Scientist: The target is a MoaD/ThiS family protein: MMFGRDVMEVRFHGKDVDITVNMEPGSTVRRALEQANIMPSMVIVSYEGTVLPHSTPLQQNVELLVTTISSGG

The starting design is a 90-residue minibinder: SKKRKKIIKNLKILLQNYIEDAGRMSPEKARKRFLKRIRVLGKYEGVSPKLLKKYVDAAKRFMKKGADTKELRKMPLKDALKEFEFLLNQ

The two are predicted to dock like this:
């Protein structure tokens, strides 16, 4: 069953973030954020300058930019 | 321009997150997150203060229509994105 299931690495990087999690292919951005202990409601996630909805399924290894929306200056 | 089109595309995607947030938190919290994300994205993309205010005001108008009519929230996502894009371009 070498070809049955792959694990994909999702790397979140940003100003104060650099976390990699292992996810099943098809997992959403939201699930990957939760696995990384990042509150989805507190961030924008983008890939190469394009914002991704948190419901976006991910199929292969990816590096995602996380931008925090916390208030305070 | 290409930069303006990219920014509007990203703003439309933030609307999708708002719609999803509205099903996961209080309406007031979802509205605050939406506006905050717009401001953060605009600063990140280097949008001028005047243009950013225009985009924030468009989002406020969109959300007000939704709060005033429950039918607006039942709108298919495609139609919501089209309406928001119209407001962003005024």
């Amino acid at each position: 069953m070498m070809f049955g299931r792959d694990v994909m690495e999702v790397r979140f990087h940003g100003k104060d973030v650099d976390i990699t999690v292992n996810m099943e292919p098809g997992s959403t951005v939201r699930r990957a954020l939760e696995q990384a202990n990042i509150m989805p409601s507190m961030v924008i996630v983008s890939y190469e300058g394009t914002v991704l909805p948190h419901s976006t399924p991910l199929q292969q290894n990816v590096e995602l930019l996380v931008t925090t929306i916390s208030s305070g200056g | 321009s290409k930069k303006r089109k990219k920014i509007i595309k990203n703003l439309k995607i933030l609307l999708q997150n708002y719609i999803e947030d509205a099903g996961r938190m209080s309406p007031e919290k979802a509205r605050k997150r939406f506006l905050k994300r717009i401001r953060v994205l605009g600063k990140y993309e280097g949008v001028s203060p005047k243009l950013l205010k225009k985009y924030v005001d468009a989002a406020k108008r969109f959300m007000k229509k939704g709060a005033d009519t429950k039918e607006l929230r039942k709108m298919p996502l495609k139609d919501a994105l089209k309406e928001f894009e119209f407001l962003l371009n005024q």

Where do they meet?

Colleague: Two binder helices cover a surface made mostly of loops and strands. Helix 1 follows the target loop from Gly49 to Ser55 and reaches target Arg30. Helix 2 lies over target Pro40 to Ile44, Leu65 and Ile69. All structures and binding effects here are computed, not measured.

Scientist: Binder Asn17, in helix 1, touches target His54 and hydrogen-bonds to its backbone. Say we engineer in Asn17Ala. Gain, loss, or no real change?

Colleague: A large predicted loss. The variant has no reliable placement on the target, perhaps because alanine cannot make that bond.

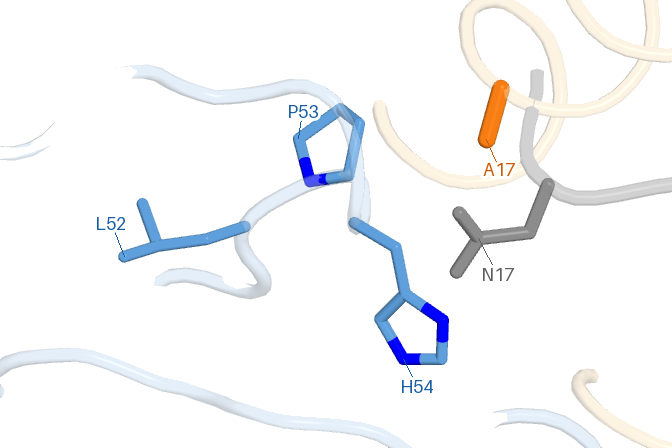
Asn17Ala, with the old side chain gray, the new one orange, and target Leu52, Pro53 and His54 blue. These views use one predicted model apiece and draw its polar contacts as dashes; only those that persist from model to model count as bonds in the text.

Scientist: What is the net effect of Asn17Ser at that same contact?

Colleague: A large net loss in predicted binding, with the pose again uncertain. Serine is polar, but probably too short to stand in for the amide.

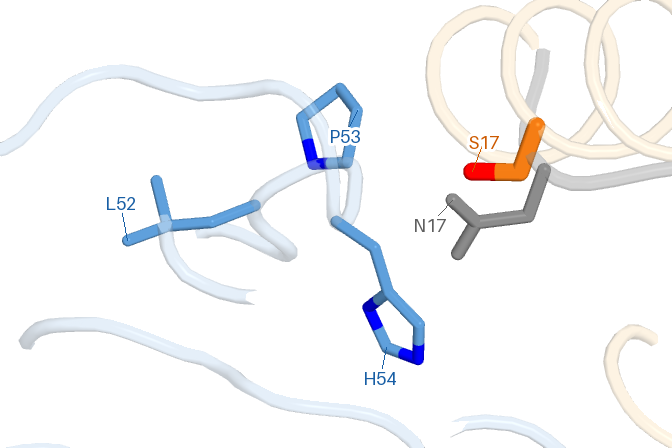
Asn17Ser beside target Leu52, Pro53 and His54.

Scientist: Binder Arg37, in helix 2, hydrogen-bonds to the backbone of target Pro40, Ser41 and Val43, and rests against Ser41, Ile44 and Ile69. Predict the outcome of Arg37Gln.

Colleague: Complex formation is predicted to be strongly disfavoured. No dependable pose emerges, so it is unclear whether this design misses arginine or accommodates glutamine poorly.

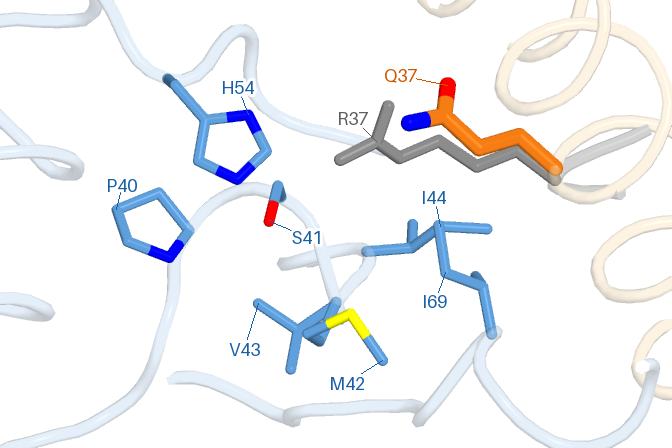
Arg37Gln with target Pro40 to Ile44, His54 and Ile69.

Scientist: Binder Asn10, in helix 1, touches target Val51 and hydrogen-bonds to the backbone of Gly49 and Val51. Would Asn10Leu be an upgrade?

Colleague: No, a steep predicted downgrade, with no settled binding arrangement. Leucine is similar in size, but likely leaves those backbone groups without a polar partner.

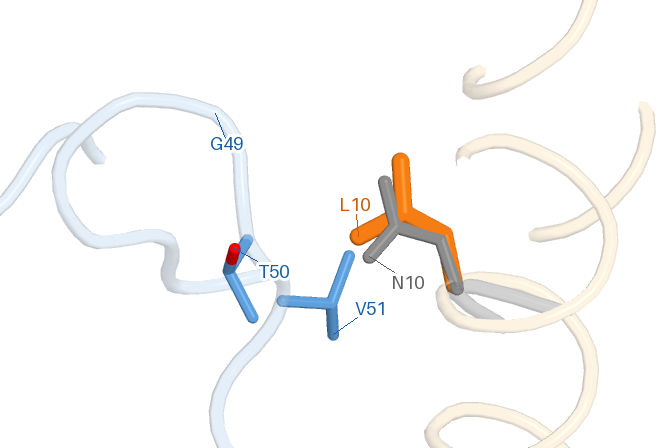
Asn10Leu laid onto the earlier design's pose, by target Gly49, Thr50 and Val51.

Scientist: Binder Glu20, in helix 1, forms a salt bridge with target Arg30 and a hydrogen bond with Ser55. How does Glu20Leu stack up against the current lead?

Colleague: Far behind in predicted binding, and its placement is doubtful. Leucine can form neither interaction, which may be why.

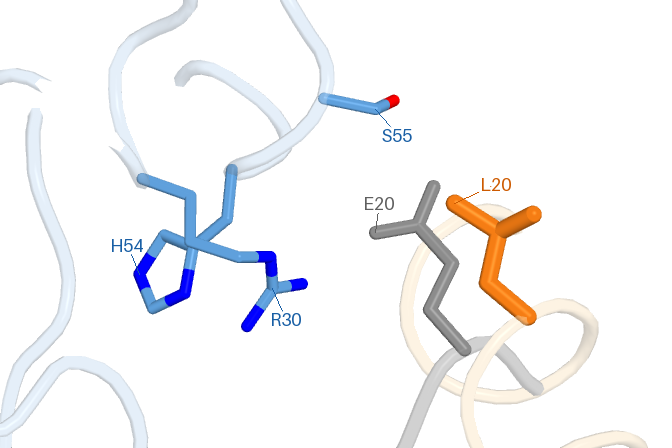
Glu20Leu near target Arg30, His54 and Ser55.

Scientist: Say we replace that glutamate through Glu20Met. Gain, loss, or no real change?

Colleague: A large computed loss, without a trustworthy pose. A flexible chain apparently cannot substitute for the carboxylate.

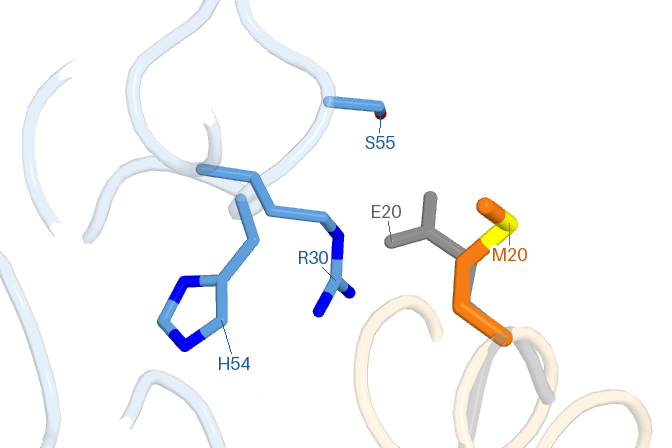
Glu20Met overlaid on the earlier design's pose, with target Arg30, His54 and Ser55.

Scientist: And the net effect of a small residue there, Glu20Ala?

Colleague: A large predicted net loss, with the complex unresolved. Since small and large replacements both suffer, lost polar contact seems likelier than crowding.

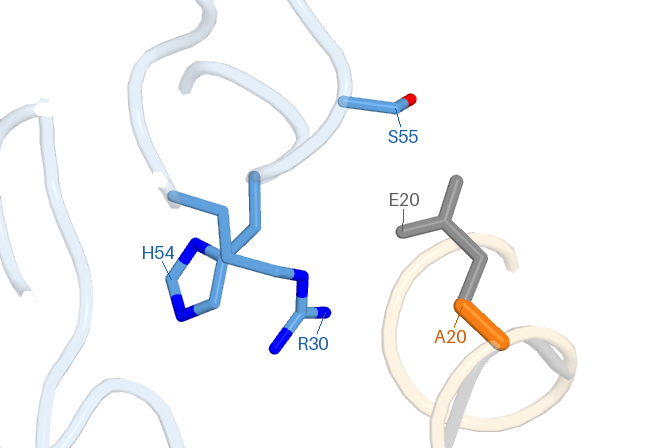
Glu20Ala superimposed on the earlier design's pose, near target Arg30, His54 and Ser55.

Scientist: Binder Met25, in a loop, only grazes target Ser41. What is the prediction for Met25Leu?

Colleague: Complex formation is predicted to be strongly disfavoured, with no clear docking position. So faint a contact does not explain that.

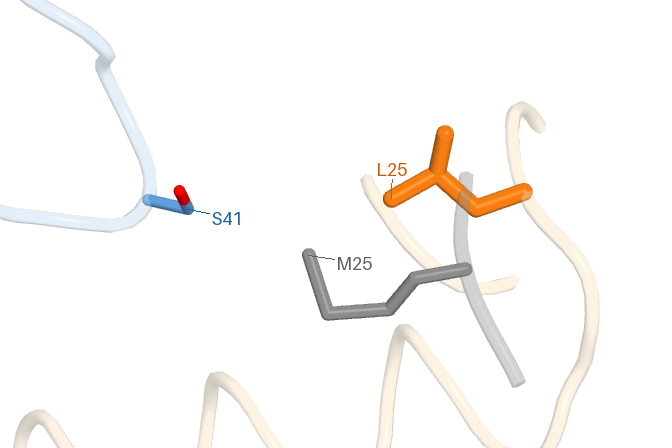
Met25Leu beside target Ser41.

Scientist: Binder Arg24, in helix 1, lies against target Arg30, bringing two positive charges close. Suppose someone swaps in Arg24Ser. An upgrade?

Colleague: No, a major predicted downgrade, and the pose is unreliable. The long side chain's contact may be worth more than any repulsion costs.

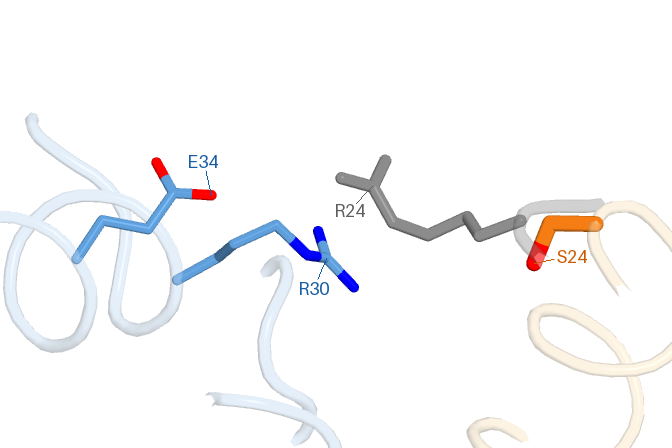
Arg24Ser with target Arg30 and Glu34.

Scientist: How does Arg24Lys, which keeps that charge, compare with the current lead?

Colleague: It is predicted to fall far behind, with no convincing placement. Charge alone seems insufficient, so arginine's flat guanidinium group may matter.

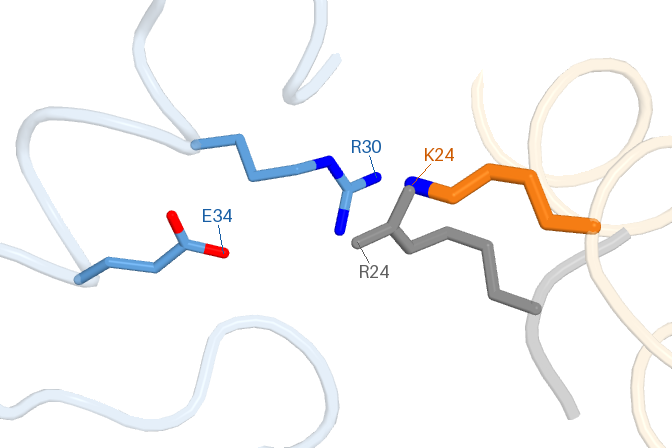
Arg24Lys with target Arg30 and Glu34.

Scientist: Binder Lys36, in helix 2, leans on target Ile69. Say we introduce Lys36Asn. Gain, loss, or no real change?

Colleague: A large predicted loss, leaving the pose undetermined. Asparagine probably lacks the hydrocarbon length to cover Ile69. The starting design remains the current lead.

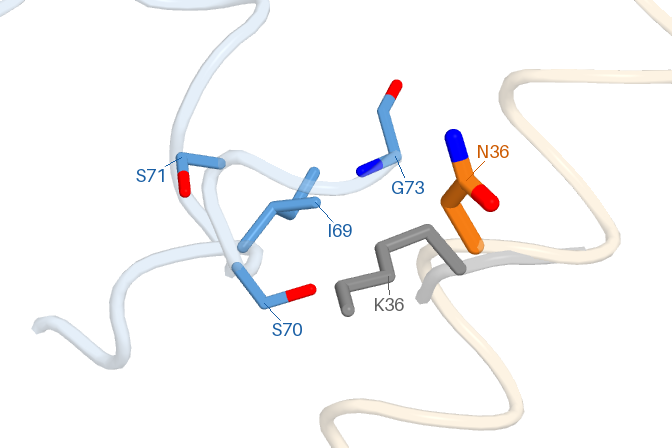
Lys36Asn near target Ile69, Ser70, Ser71 and Gly73.

Scientist: Binder Arg33, in helix 2, hydrogen-bonds to the backbone of target Ser41 and contacts Ser41, Met42 and Ile69. What is the net effect of Arg33Gln?

Colleague: A large net gain in predicted binding, making this the current lead. Gln33 keeps just the Ser41 bond and contact, and binder Asn17 now meets target Pro53. Binder Glu20 loses its salt bridge, and binder Arg37 its bond to target Ser41. These contacts do not readily explain the gain, though arginine's bulk or charge may fit poorly at 33.

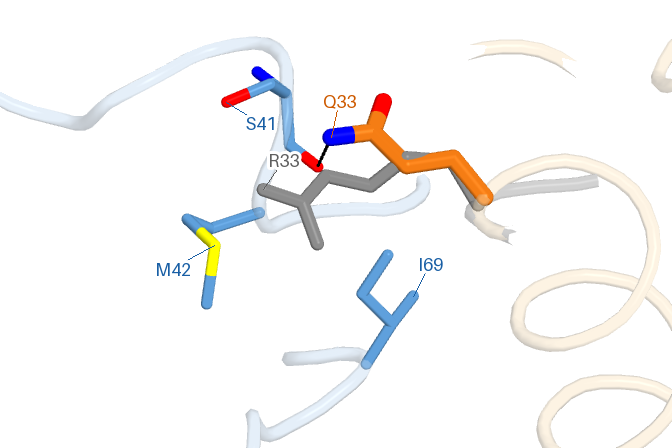
Arg33Gln with target Ser41, Met42 and Ile69.

Scientist: In this lead, binder Arg24 still lies against target Arg30. Predict the outcome of Arg24Gln.

Colleague: Complex formation is predicted to be strongly disfavoured. Gln24 hardly reaches Arg30, and binder Asn17 loses its contact with target Pro53. As with serine and lysine, arginine's reach and shape appear to be missed.

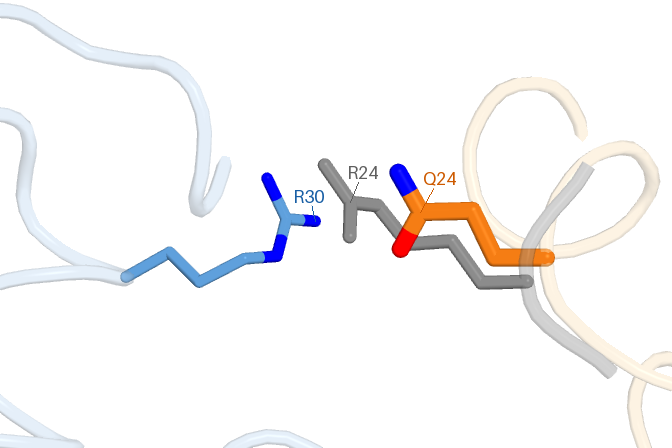
Arg24Gln beside target Arg30.

Scientist: Binder Tyr44, in helix 2, sits against Leu65 on a target strand. Would Tyr44Lys be an upgrade?

Colleague: Yes, a predicted upgrade, and it joins Arg33Gln in the current lead. Lys44 only brushes target Leu65 and Thr67, while binder Leu41 gains contact with target Val51. Binder Asn17 and Gln33 lose their packing against target Pro53 and Ser41, respectively. Removing the ring may let helix 2 settle differently.

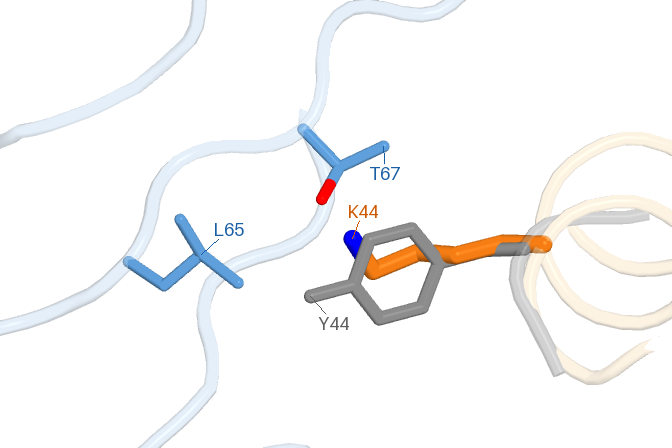
Tyr44Lys with target Leu65 and Thr67.

Scientist: Binder Gln33 retains its hydrogen bond to the target Ser41 backbone. How does Gln33Gly stack up?

Colleague: Roughly level in predicted binding, so Gln33 stays. Glycine makes only a glancing contact with target Ile69, suggesting that the bond contributes little.

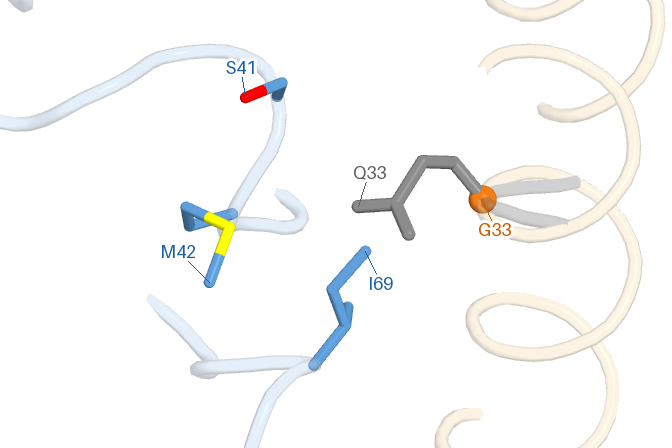
Gln33Gly with target Ser41, Met42 and Ile69.

Scientist: Binder Ile13, in helix 1, contacts target Val51, Leu52 and Pro53. Say we engineer in Ile13Ala. Gain, loss, or no real change?

Colleague: A predicted gain, carried into the current lead. Ala13 still touches Val51 and Pro53. Binder Asn10 and Asn17 gain packing against target Thr50 and His54, respectively, and binder Gln16 gains a hydrogen bond to target Ser55. The smaller side chain probably lets the helix sit closer to the loop.

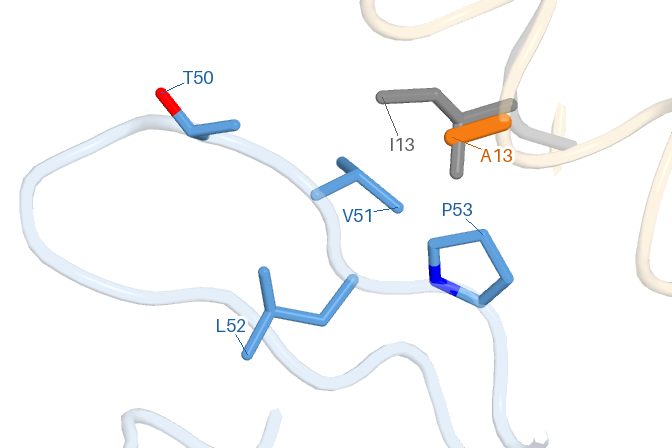
Ile13Ala against target Thr50 to Pro53.

Scientist: Binder Asn17 now touches target Pro53 and His54, and still bonds to the His54 backbone. What is the net effect of Asn17Phe?

Colleague: A large net loss in modelled binding. The ring contacts target Val51 through His54, and binder Glu20 regains its salt bridge, but the backbone bond disappears, as does binder Gln16's bond to target Ser55. Together with alanine and serine, this suggests the site needs a well-placed amide.

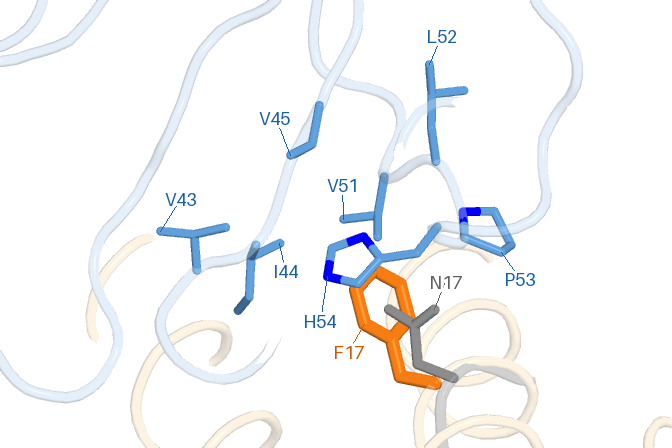
Asn17Phe among target Val43 to Val45 and Val51 to His54.

Scientist: In the current lead, binder Gln33 merely skims target Ser41 and Ile69. Suppose someone swaps in Gln33Leu. An upgrade?

Colleague: No, more of a wash in the prediction, so Gln33 stays. Leucine nestles against both residues without benefit. Since glycine is also tolerated, the earlier gain here likely comes from removing arginine.

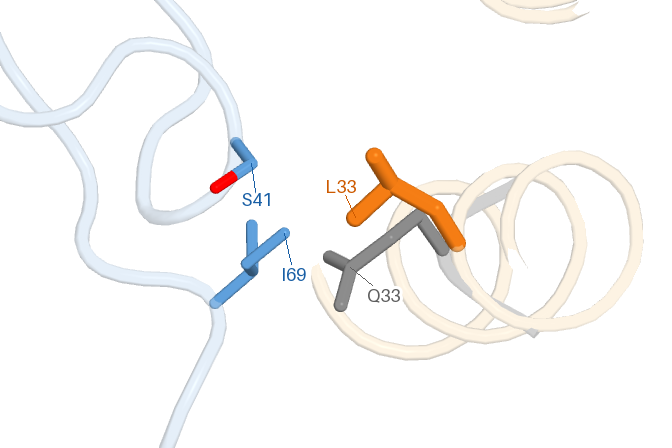
Gln33Leu with target Ser41 and Ile69.

Scientist: Binder Arg37 now bonds to the backbone of target Pro40 and Val43 and touches Ile44 and Ile69. How does Arg37Ala compare with the current lead?

Colleague: Roughly level in predicted binding, and Arg37 is kept. Alanine loses the bonds but still contacts both isoleucines, so the bonds seem dispensable here. The contrast with Arg37Gln could reflect either the replacement residue or the different background.

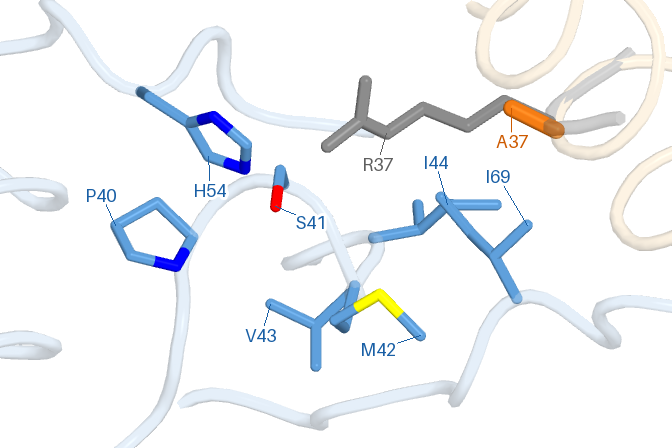
Arg37Ala with target Pro40 to Ile44, His54 and Ile69.

Scientist: Which variant ranks highest overall?

Colleague: Ile13Ala/Arg33Gln/Tyr44Lys, which has a confidently modelled interface and is predicted to bind far better than the start. Its sequence is: SKKRKKIIKNLKALLQNYIEDAGRMSPEKARKQFLKRIRVLGKKEGVSPKLLKKYVDAAKRFMKKGADTKELRKMPLKDALKEFEFLLNQ

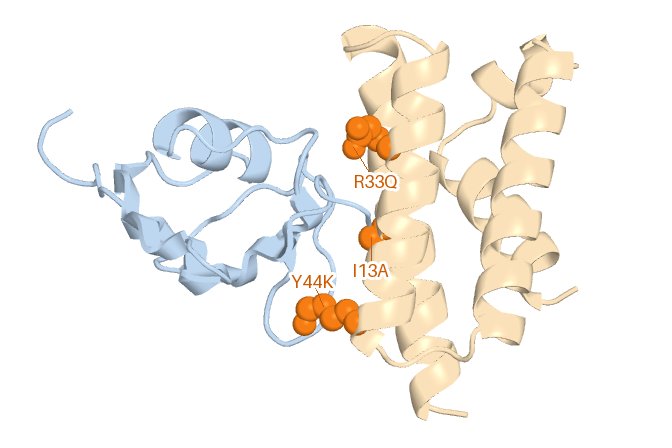
The whole final complex, with the target pale blue, the binder pale orange and the Ile13Ala/Arg33Gln/Tyr44Lys side chains as orange spheres.

Scientist: So what does this target want from a binder?

Colleague: On helix 1, the predictions favour polar partners for the target's Gly49 to Ser55 loop: asparagines at binder positions 10 and 17 for its backbone, and Gln16 and Glu20 for Ser55. Glu20's salt bridge appears optional. They also prefer a small alanine at 13, and arginine at 24 despite the nearby target Arg30.

Hydrophobic contact comes from binder Leu14, Val40 and Leu41, none of them varied, and from Lys36 and Arg37, which together cover target Ile44, Val51 and Ile69. Lysine is favoured over tyrosine at binder position 44. In the improved backgrounds, position 33 accepts glutamine, glycine or leucine, and 37 accepts alanine.

The predictions argue against arginine at 33, nonpolar replacements at 10, 17 and 20, and serine at 17. At least in the starting design, they also disfavour Met25Leu, Lys36Asn and Arg37Gln. Extra contact alone is a poor guide to predicted binding, especially when it costs hydrogen bonds to the loop beneath helix 1.